Q: The target is the HicB-like antitoxin domain-containing protein from Candidatus Vogelbacteria: MKLKQKIYNYTAIFEPDMERGGYVVKVPALPGCVTQGDNLDDAQMNAREAIELYVEYMKDAKKQIPIEHRGRVIIDIPVAV

The starting antibody Fv, numbered sequentially along each of its heavy (HC) and light (LC) chains, is: VH: QVQLVQSGAEVKKPGSSVKVSCKASGGTLNTFVLSWVRQAPGQGLEWMGWIIPFLDRINYAQKFQGRVIITADESSNTAYMELNSLKSEDTAVYYCAKITRDYSPNSTERSAPYIDIWGQGTMVTVSS VL: DIVLTQTPLSLPVSLGDQASISCRSSQSLDDDDYDSNIHWYLQKPGQSPKLLIYKVSNRASGVPDRFSGSGSGTDFTLKISRVEAEDLGVYFCSQVSLKFITTFGAGTKLELK

Predicted starting complex, target first:
């Protein structure tokens, strides 16, 4: 049965696009995987599509699929200048 | 939502070349599977090739190998299809089209791809 | 290479009729080594094709429920329960392989008698 696939999880960072509206999405574990969408739902769907293409290509080319490292931390560091 | 807008109609002489553009909005063309399909007047649809720009992958249908060049420009969010050595039988409407997969929030199963979004088409007429 | 054979190529109807269009693939699409499905498009005069049905039986957004798709293996069918004037045009079946190679049927022209 060909219905089961391995699940890969990647962090996607959504940044508001202040000039055009919507979001730009970056995927740190997948270099060059940058997408956009007119709203959050579209941006998420477009990002999933791009990630799937990236990972499928790596599998098909028999390359090591990038693995997201655990323990990523997001910290605000205030500075006064 | 993704939209594809193509360049305008062209009239060409046999032996010349044509370059059709396809500009995307609502998405990043660099990460699409972007396909080119043509339709001669009164005829069916004929696949020409595809590009996946960010992976540097291109595939041409055998019939067009050596005559077609598919490219993409990330900075303008635009893809191009160039067809060389034009003949009268190359008279057709040329479409760019985005291939996608069905998204299911409750399924981990990858589903078959399909064309979801078509450009409006570009009529190319080859006549002497 | 997959070949898709549509029948009929021309389908004259009266408004209100039921219509049925067949698409046969040269190879089984649900084989273990093959992962593809039939999709259906309507092309109205002067327009680009529009997605009607994807993955055999799923209606695209905004497609009325009078359209239905079915089939498996090599044999697939599009049905229209009651034809309306806006349904006239050319219907194409299509498949896209996992390597994104795309095949189309020759088309079925749905037209008034």
């Amino acid at each position: 049965m060909k219905l089961k696939q391995k699940i890969y999880n990647y962090t996607a960072i959504f940044e508001p696009d202040m000039e055009r509206g919507g979001y730009v999405v970056k995927v740190p574990a997948l270099p060059g995987c940058v997408t956009q969408g007119d709203n959050l739902d579209d941006a998420q769907m477009n990002a999933r599509e791009a990630i799937e293409l990236y990972v499928e290509y790596m599998k098909d080319a028999k390359k090591q699929i990038p693995i997201e490292h655990r323990g990523r931390v997001i910290i605000d560091i205030p500075v006064a200048v | 939502q993704v939209q594809l807008v193509q360049s305008g109609a062209e009239v060409k002489k046999p032996g010349s070349s044509v370059k059709v553009s396809c500009k995307a909005s609502g998405g990043t063309l660099n990460t699409f599977v972007l396909s080119w399909v043509r339709q001669a007047p009164g005829q069916g649809l004929e696949w020409m090739g595809w590009i996946i720009p960010f992976l540097d992958r291109i595939n041409y249908a055998q019939k067009f190998q050596g005559r077609v060049i598919i490219t993409a420009d990330e900075s303008s969010n635009t893809a191009y299809m160039e067809l060389n050595s034009l003949k009268s039988e190359d008279t057709a409407v040329y479409y760019c089209a985005k291939i996608t997969r069905d998204y299911s929030p409750n399924s981990t199963e990858r589903s078959a791809p399909y064309i979801d979004i078509w450009g409006q088409g570009t009529m190319v007429t080859v006549s002497s | 290479d997959i070949v898709l054979t549509q029948t009929p190529l021309s389908l004259p109807v009266s408004l209100g009729d039921q219509a049925s269009i067949s698409c046969r693939s040269s190879q089984s699409l649900d084989d273990d080594d093959y992962d593809s499905n039939i999709h259906w498009y309507l092309q109205k005069p002067g327009q680009s094709p529009k997605l009607l049905i994807y993955k055999v039986s799923n209606r695209a957004s905004g497609v009325p429920d009078r359209f239905s798709g079915s089939g498996s293996g090599t044999d697939f069918t599009l049905k229209i329960s009651r034809v309306e004037a806006e349904d006239l045009g050319v219907y194409f079946c299509s498949q896209v392989s996992l390597k994104f190679i795309t095949t189309f049927g020759a088309g079925t022209k749905l037209e008034l008698k």

A: Every structure and outcome here is a prediction, and none comes from measurement.

Q: How does the first round, HC F32S + HC R57Y, turn out?

A: HC F32 grazes target L53, and HC R57 rests against target Y57. The variant outperforms the start in silico, so both substitutions carry forward. HC Y57 keeps that packing and hydrogen-bonds to target D60, while HC S32 makes no steady contact. An aromatic ring with a polar tip plausibly suits this patch, though neither substitution is isolated.

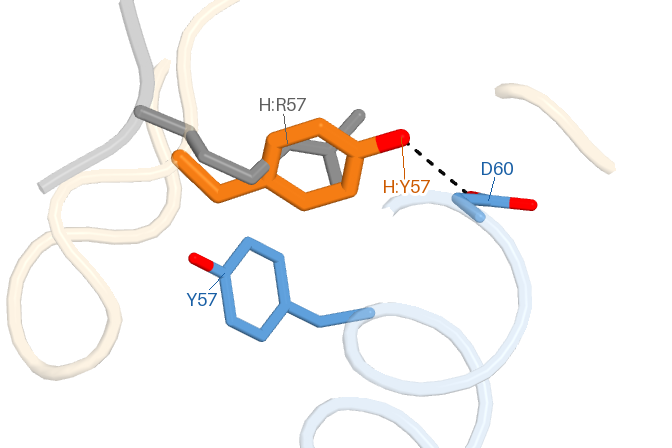
HC R57Y beside target Y57 and D60, with the old side chain gray, the new orange and target residues blue. In every panel, a dashed line is a polar contact in that particular model; a bond that most other predictions lack is treated as absent in the text.

Q: What about HC L34I + LC S36N?

A: Neither original residue steadily touches the target. Predicted binding is about unchanged, and the best design so far stays. The replacements make no steady contact either.

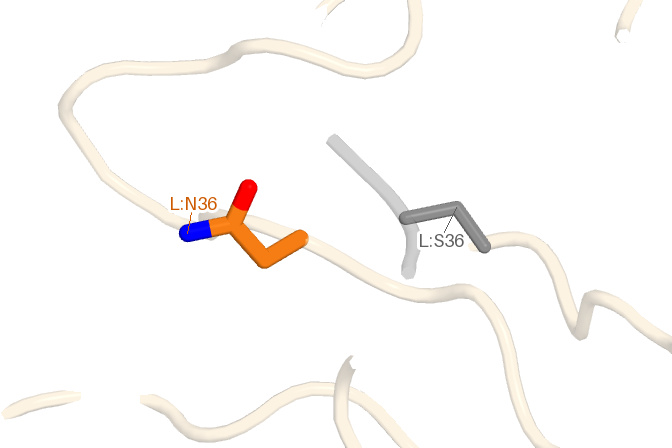
LC S36N, with no target residue close enough to draw.

Q: And HC T108S + LC D32E + LC D35N?

A: HC T108 lies against target I7; the aspartates lack steady contacts. The variant performs similarly in silico and is not kept. HC S108 only brushes target Q5, and LC E32 target L3. The I7 contact appears dispensable in this combination.

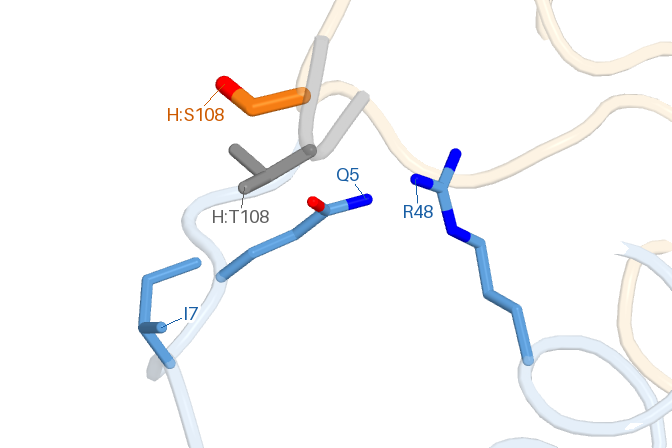
HC T108S near target Q5, I7 and R48.

Q: What happens with HC R101Y + HC E109Y?

A: HC R101 forms salt bridges with target E52 and E56, while HC E109 skims target M1, K2 and R48. This design is expected to be a weaker binder and is dropped. HC Y101 packs against target E49, and HC Y109 against target Q5. Removing a positive charge beside an acidic helix may hurt, but either substitution could be responsible.

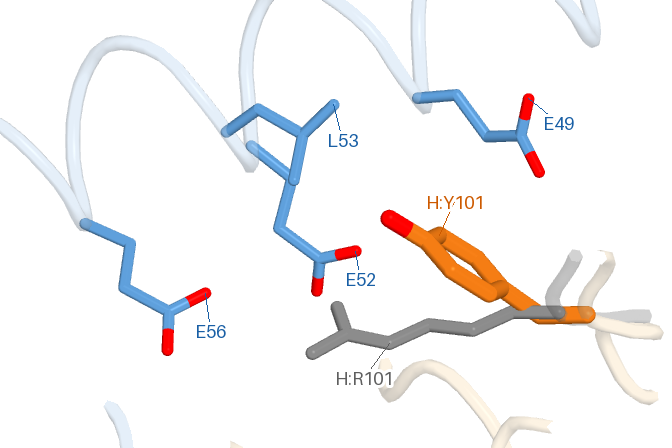
HC R101Y near target E49, E52, L53 and E56.

Q: How does HC T31N + LC D30S fare?

A: HC T31 hydrogen-bonds to target T35 and packs against it and A50; LC D30 has no steady partner. The pair underperforms in silico and is discarded. HC N31 retains those contacts and adds a hydrogen bond to the target V34 backbone, while LC S30 stays unengaged. The contacts do not explain the decline.

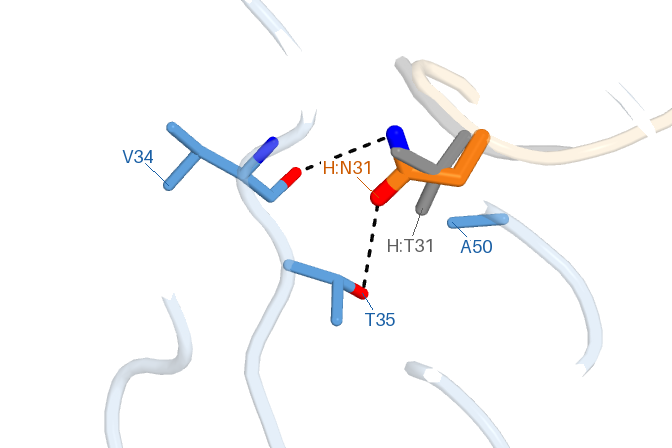
HC T31N beside target V34, T35 and A50.

Q: What does HC Y57H + LC D32N do?

A: HC Y57 touches target Y57 and D60, hydrogen-bonding to the latter; LC D32 lacks steady contact. Expected binding is comparable, so neither is adopted. Histidine keeps the packing against target Y57 but loses D60, and LC N32 meets target K2. The D60 bond may be optional, or its loss offset.

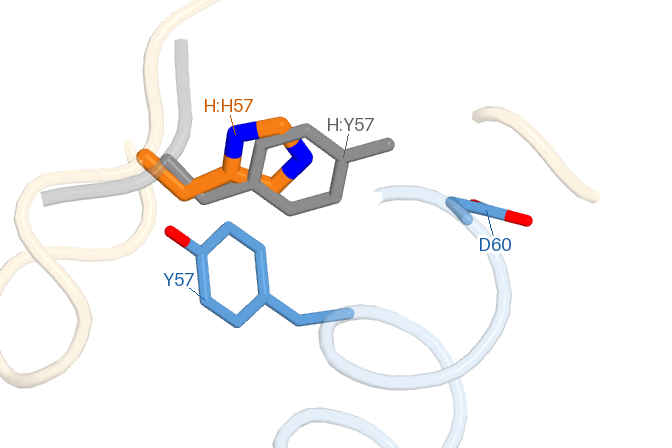
HC Y57H beside target Y57 and D60.

Q: And HC Y103K + HC S107Q?

A: HC Y103 lies against target R48, E49 and E52, hydrogen-bonding to E52, and the HC S107 backbone bonds to target R48. The result is a tie in silico, and the best design so far stands. Lysine only grazes target M45 and R48, but HC P105 now packs against M45, perhaps compensating. Glutamine preserves the backbone bond.

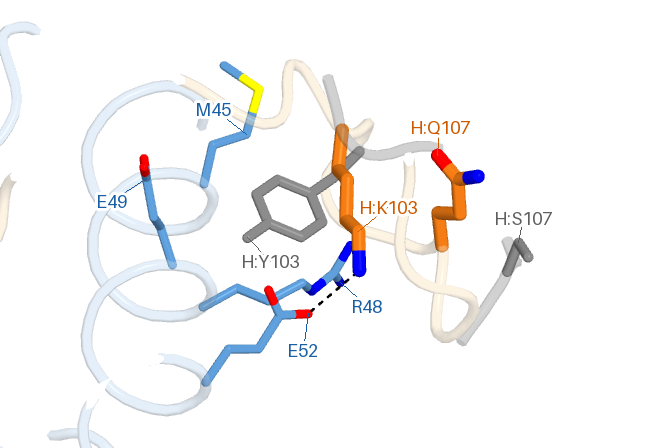
HC Y103K + HC S107Q near target M45, R48, E49 and E52.

Q: What comes of HC Y103L + LC L98A + LC F100Y?

A: HC Y103 starts with those same contacts, LC L98 has no steady ones, and LC F100 rests on target L53. Predicted binding holds level, and nothing carries forward. HC L103 packs against target M45 and R48; LC Y100 keeps L53 and hydrogen-bonds to target E56. HC R101 loses its bridge to target E52, so gains and losses may cancel.

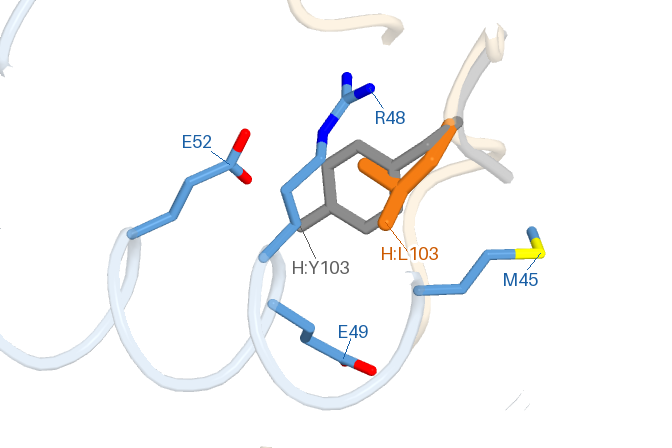
HC Y103L near target M45, R48, E49 and E52.

Q: How about HC L34I + LC I38L?

A: Neither residue steadily engages the target. The variant roughly matches the best design so far in silico and is set aside. Both replacements preserve hydrophobic character and stay off the interface, which may explain the indifference.

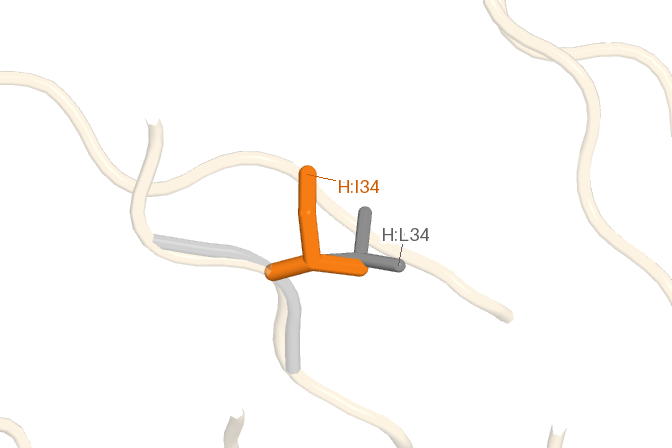
HC L34I, with no target residue within drawing range.

Q: What follows from HC A112P + LC L98G?

A: Again, neither residue has a steady target contact. This variant is expected to be a stronger binder and becomes the best design so far. The new residues remain unengaged, and HC R101 loses its bridge to target E52, so contacts offer no explanation. Proline restricts a backbone and glycine frees it, making altered loop shape one possibility.

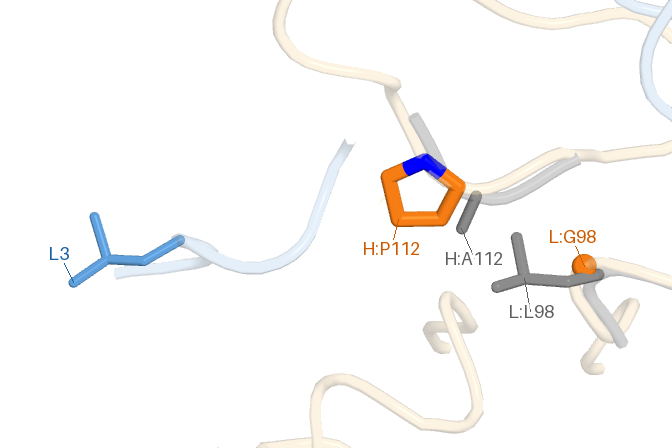
LC L98G + HC A112P, with target L3.

Q: And HC T108I + HC E109R?

A: HC T108 touches target I7, and both residues hydrogen-bond to target R48 through their backbones. No real change is predicted, so neither is retained. Isoleucine keeps the I7 contact, arginine merely brushes R48, and both backbone bonds disappear, suggesting they are not essential.

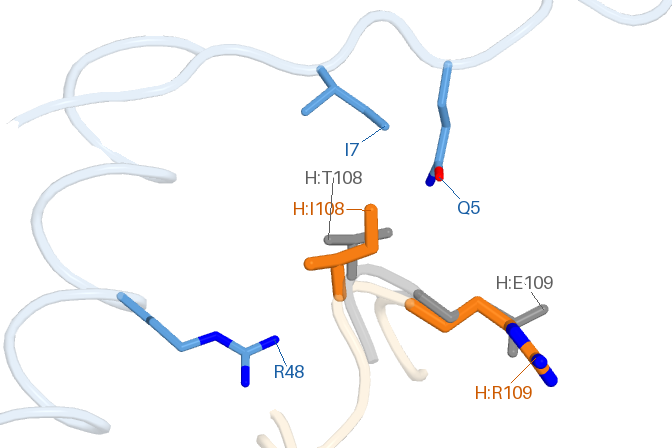
HC T108I + HC E109R near target Q5, I7 and R48.

Q: Where does HC F54W + HC T108A lead?

A: HC F54 nestles against target C33, A50 and Y54; HC T108 contacts target I7 and R48. The pair underperforms by a wide margin in silico and is dropped. Tryptophan trades A50 for target G32, alanine loses I7, and HC T31 stops packing against target T35. Since other substitutions at HC 108 are tolerated, an oversized ring is a plausible but unproven cause.

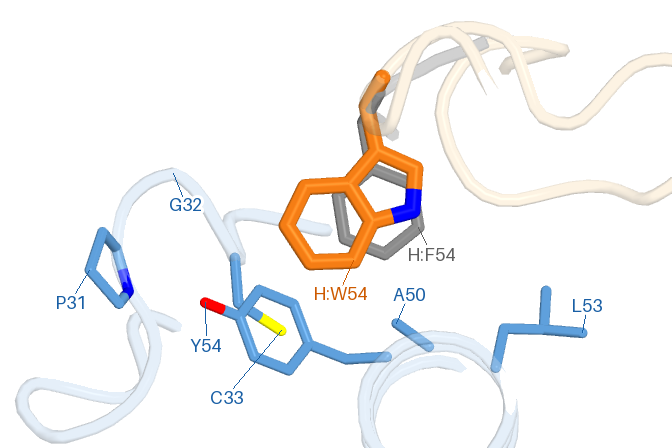
HC F54W among target P31, G32, C33, A50, L53 and Y54.

Q: What about HC T28S + HC Y103Q?

A: HC T28 skims target T35 and Q36, and HC Y103 currently packs against target M45 and R48. A weaker binder is expected, so both are discarded. Serine has no steady contact, and glutamine exchanges the packing for a hydrogen bond to target E52. Lost packing alone seems an insufficient reason, because the earlier lysine also sheds packing without a predicted penalty.

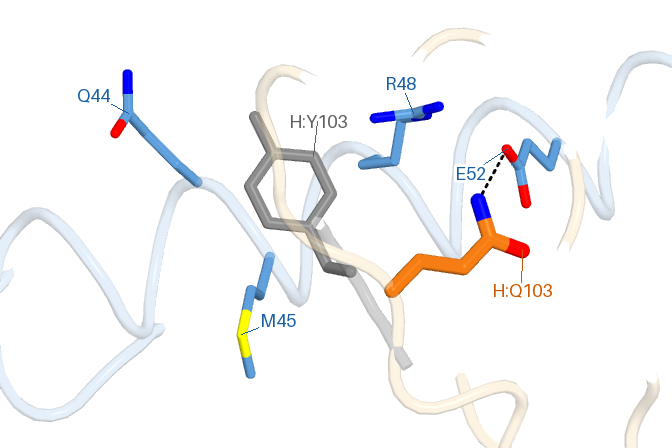
HC Y103Q near target Q44, M45, R48 and E52.

Q: How does the round with HC L55S + HC S104I go?

A: HC L55 sits against target L53, Y54 and Y57, and the HC S104 backbone bonds to target R48. The design is expected to be a far weaker binder and is not kept. Its placement on the target is too uncertain to read contacts from. Serine may leave a hydrophobic patch uncovered, or isoleucine may disturb its loop.

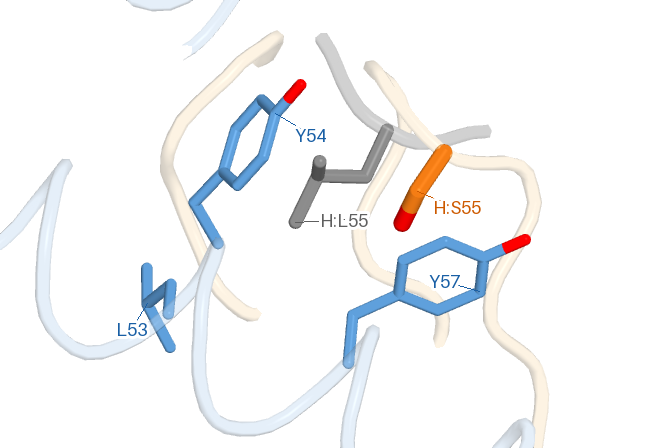
HC L55S with target L53, Y54 and Y57.

Q: And HC T28H + HC L29F + HC S104D?

A: HC T28 grazes target T35 and Q36, HC L29 lacks steady contact, and HC S104 makes its backbone bond to target R48. The trio outperforms the best design so far in silico and is adopted. HC H28 packs against target N46 and hydrogen-bonds to target E49, while the HC G27 backbone bonds to target Q36. HC F29 stays unengaged, and HC D104 keeps the R48 bond. Histidine's reach and aspartate's charge near arginine could both help, but their effects cannot be separated.

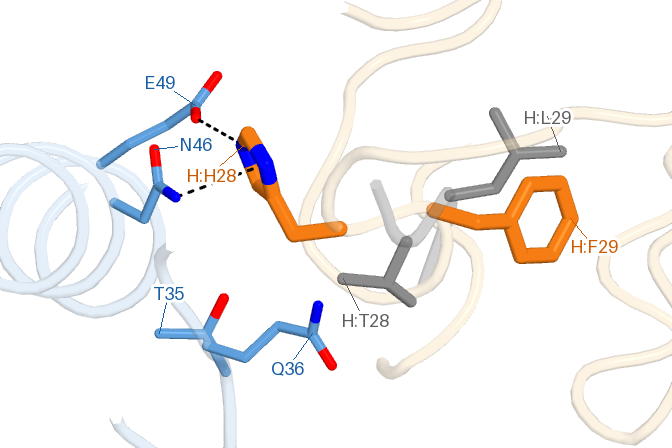
HC T28H + HC L29F near target T35, Q36, N46 and E49.

Q: Which design is best overall?

A: The one carrying HC T28H + HC L29F + HC F32S + HC R57Y + HC S104D + HC A112P + LC L98G, which is expected to be a far stronger binder than the start: VH: QVQLVQSGAEVKKPGSSVKVSCKASGGHFNTSVLSWVRQAPGQGLEWMGWIIPFLDYINYAQKFQGRVIITADESSNTAYMELNSLKSEDTAVYYCAKITRDYDPNSTERSPPYIDIWGQGTMVTVSS VL: DIVLTQTPLSLPVSLGDQASISCRSSQSLDDDDYDSNIHWYLQKPGQSPKLLIYKVSNRASGVPDRFSGSGSGTDFTLKISRVEAEDLGVYFCSQVSGKFITTFGAGTKLELK

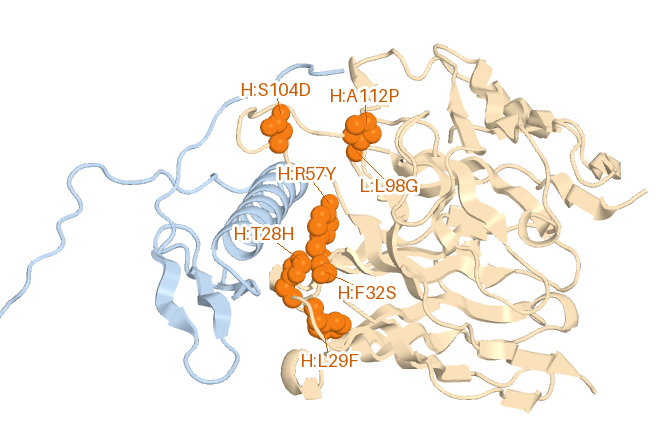
The final complex, with the target pale blue, the binder pale orange and side chains that differ from the start as orange spheres.

Q: What does this target want from a binder?

A: The predictions favor hydrophobic cover for target A50, L53, Y54 and Y57, supplied by HC V33, I52, F54 and L55 and LC F100, with an aromatic ring at HC 57. Around that patch they favor polar partners: HC T31 for target T35, HC H28 for target E49, and the HC 104 and 107 backbones for target R48. Positive HC R110 and LC K99 meet target E56 and D60. Away from direct contact, HC P112 and LC G98 are favored together, while HC 103 and 108 tolerate some variety at the interface.

The predictions disfavor designs that enlarge HC F54, make HC L55 small and polar, or carry HC T31N, HC R101Y or HC T28S + HC Y103Q. Each caution rests on combined substitutions, so individual blame remains an inference.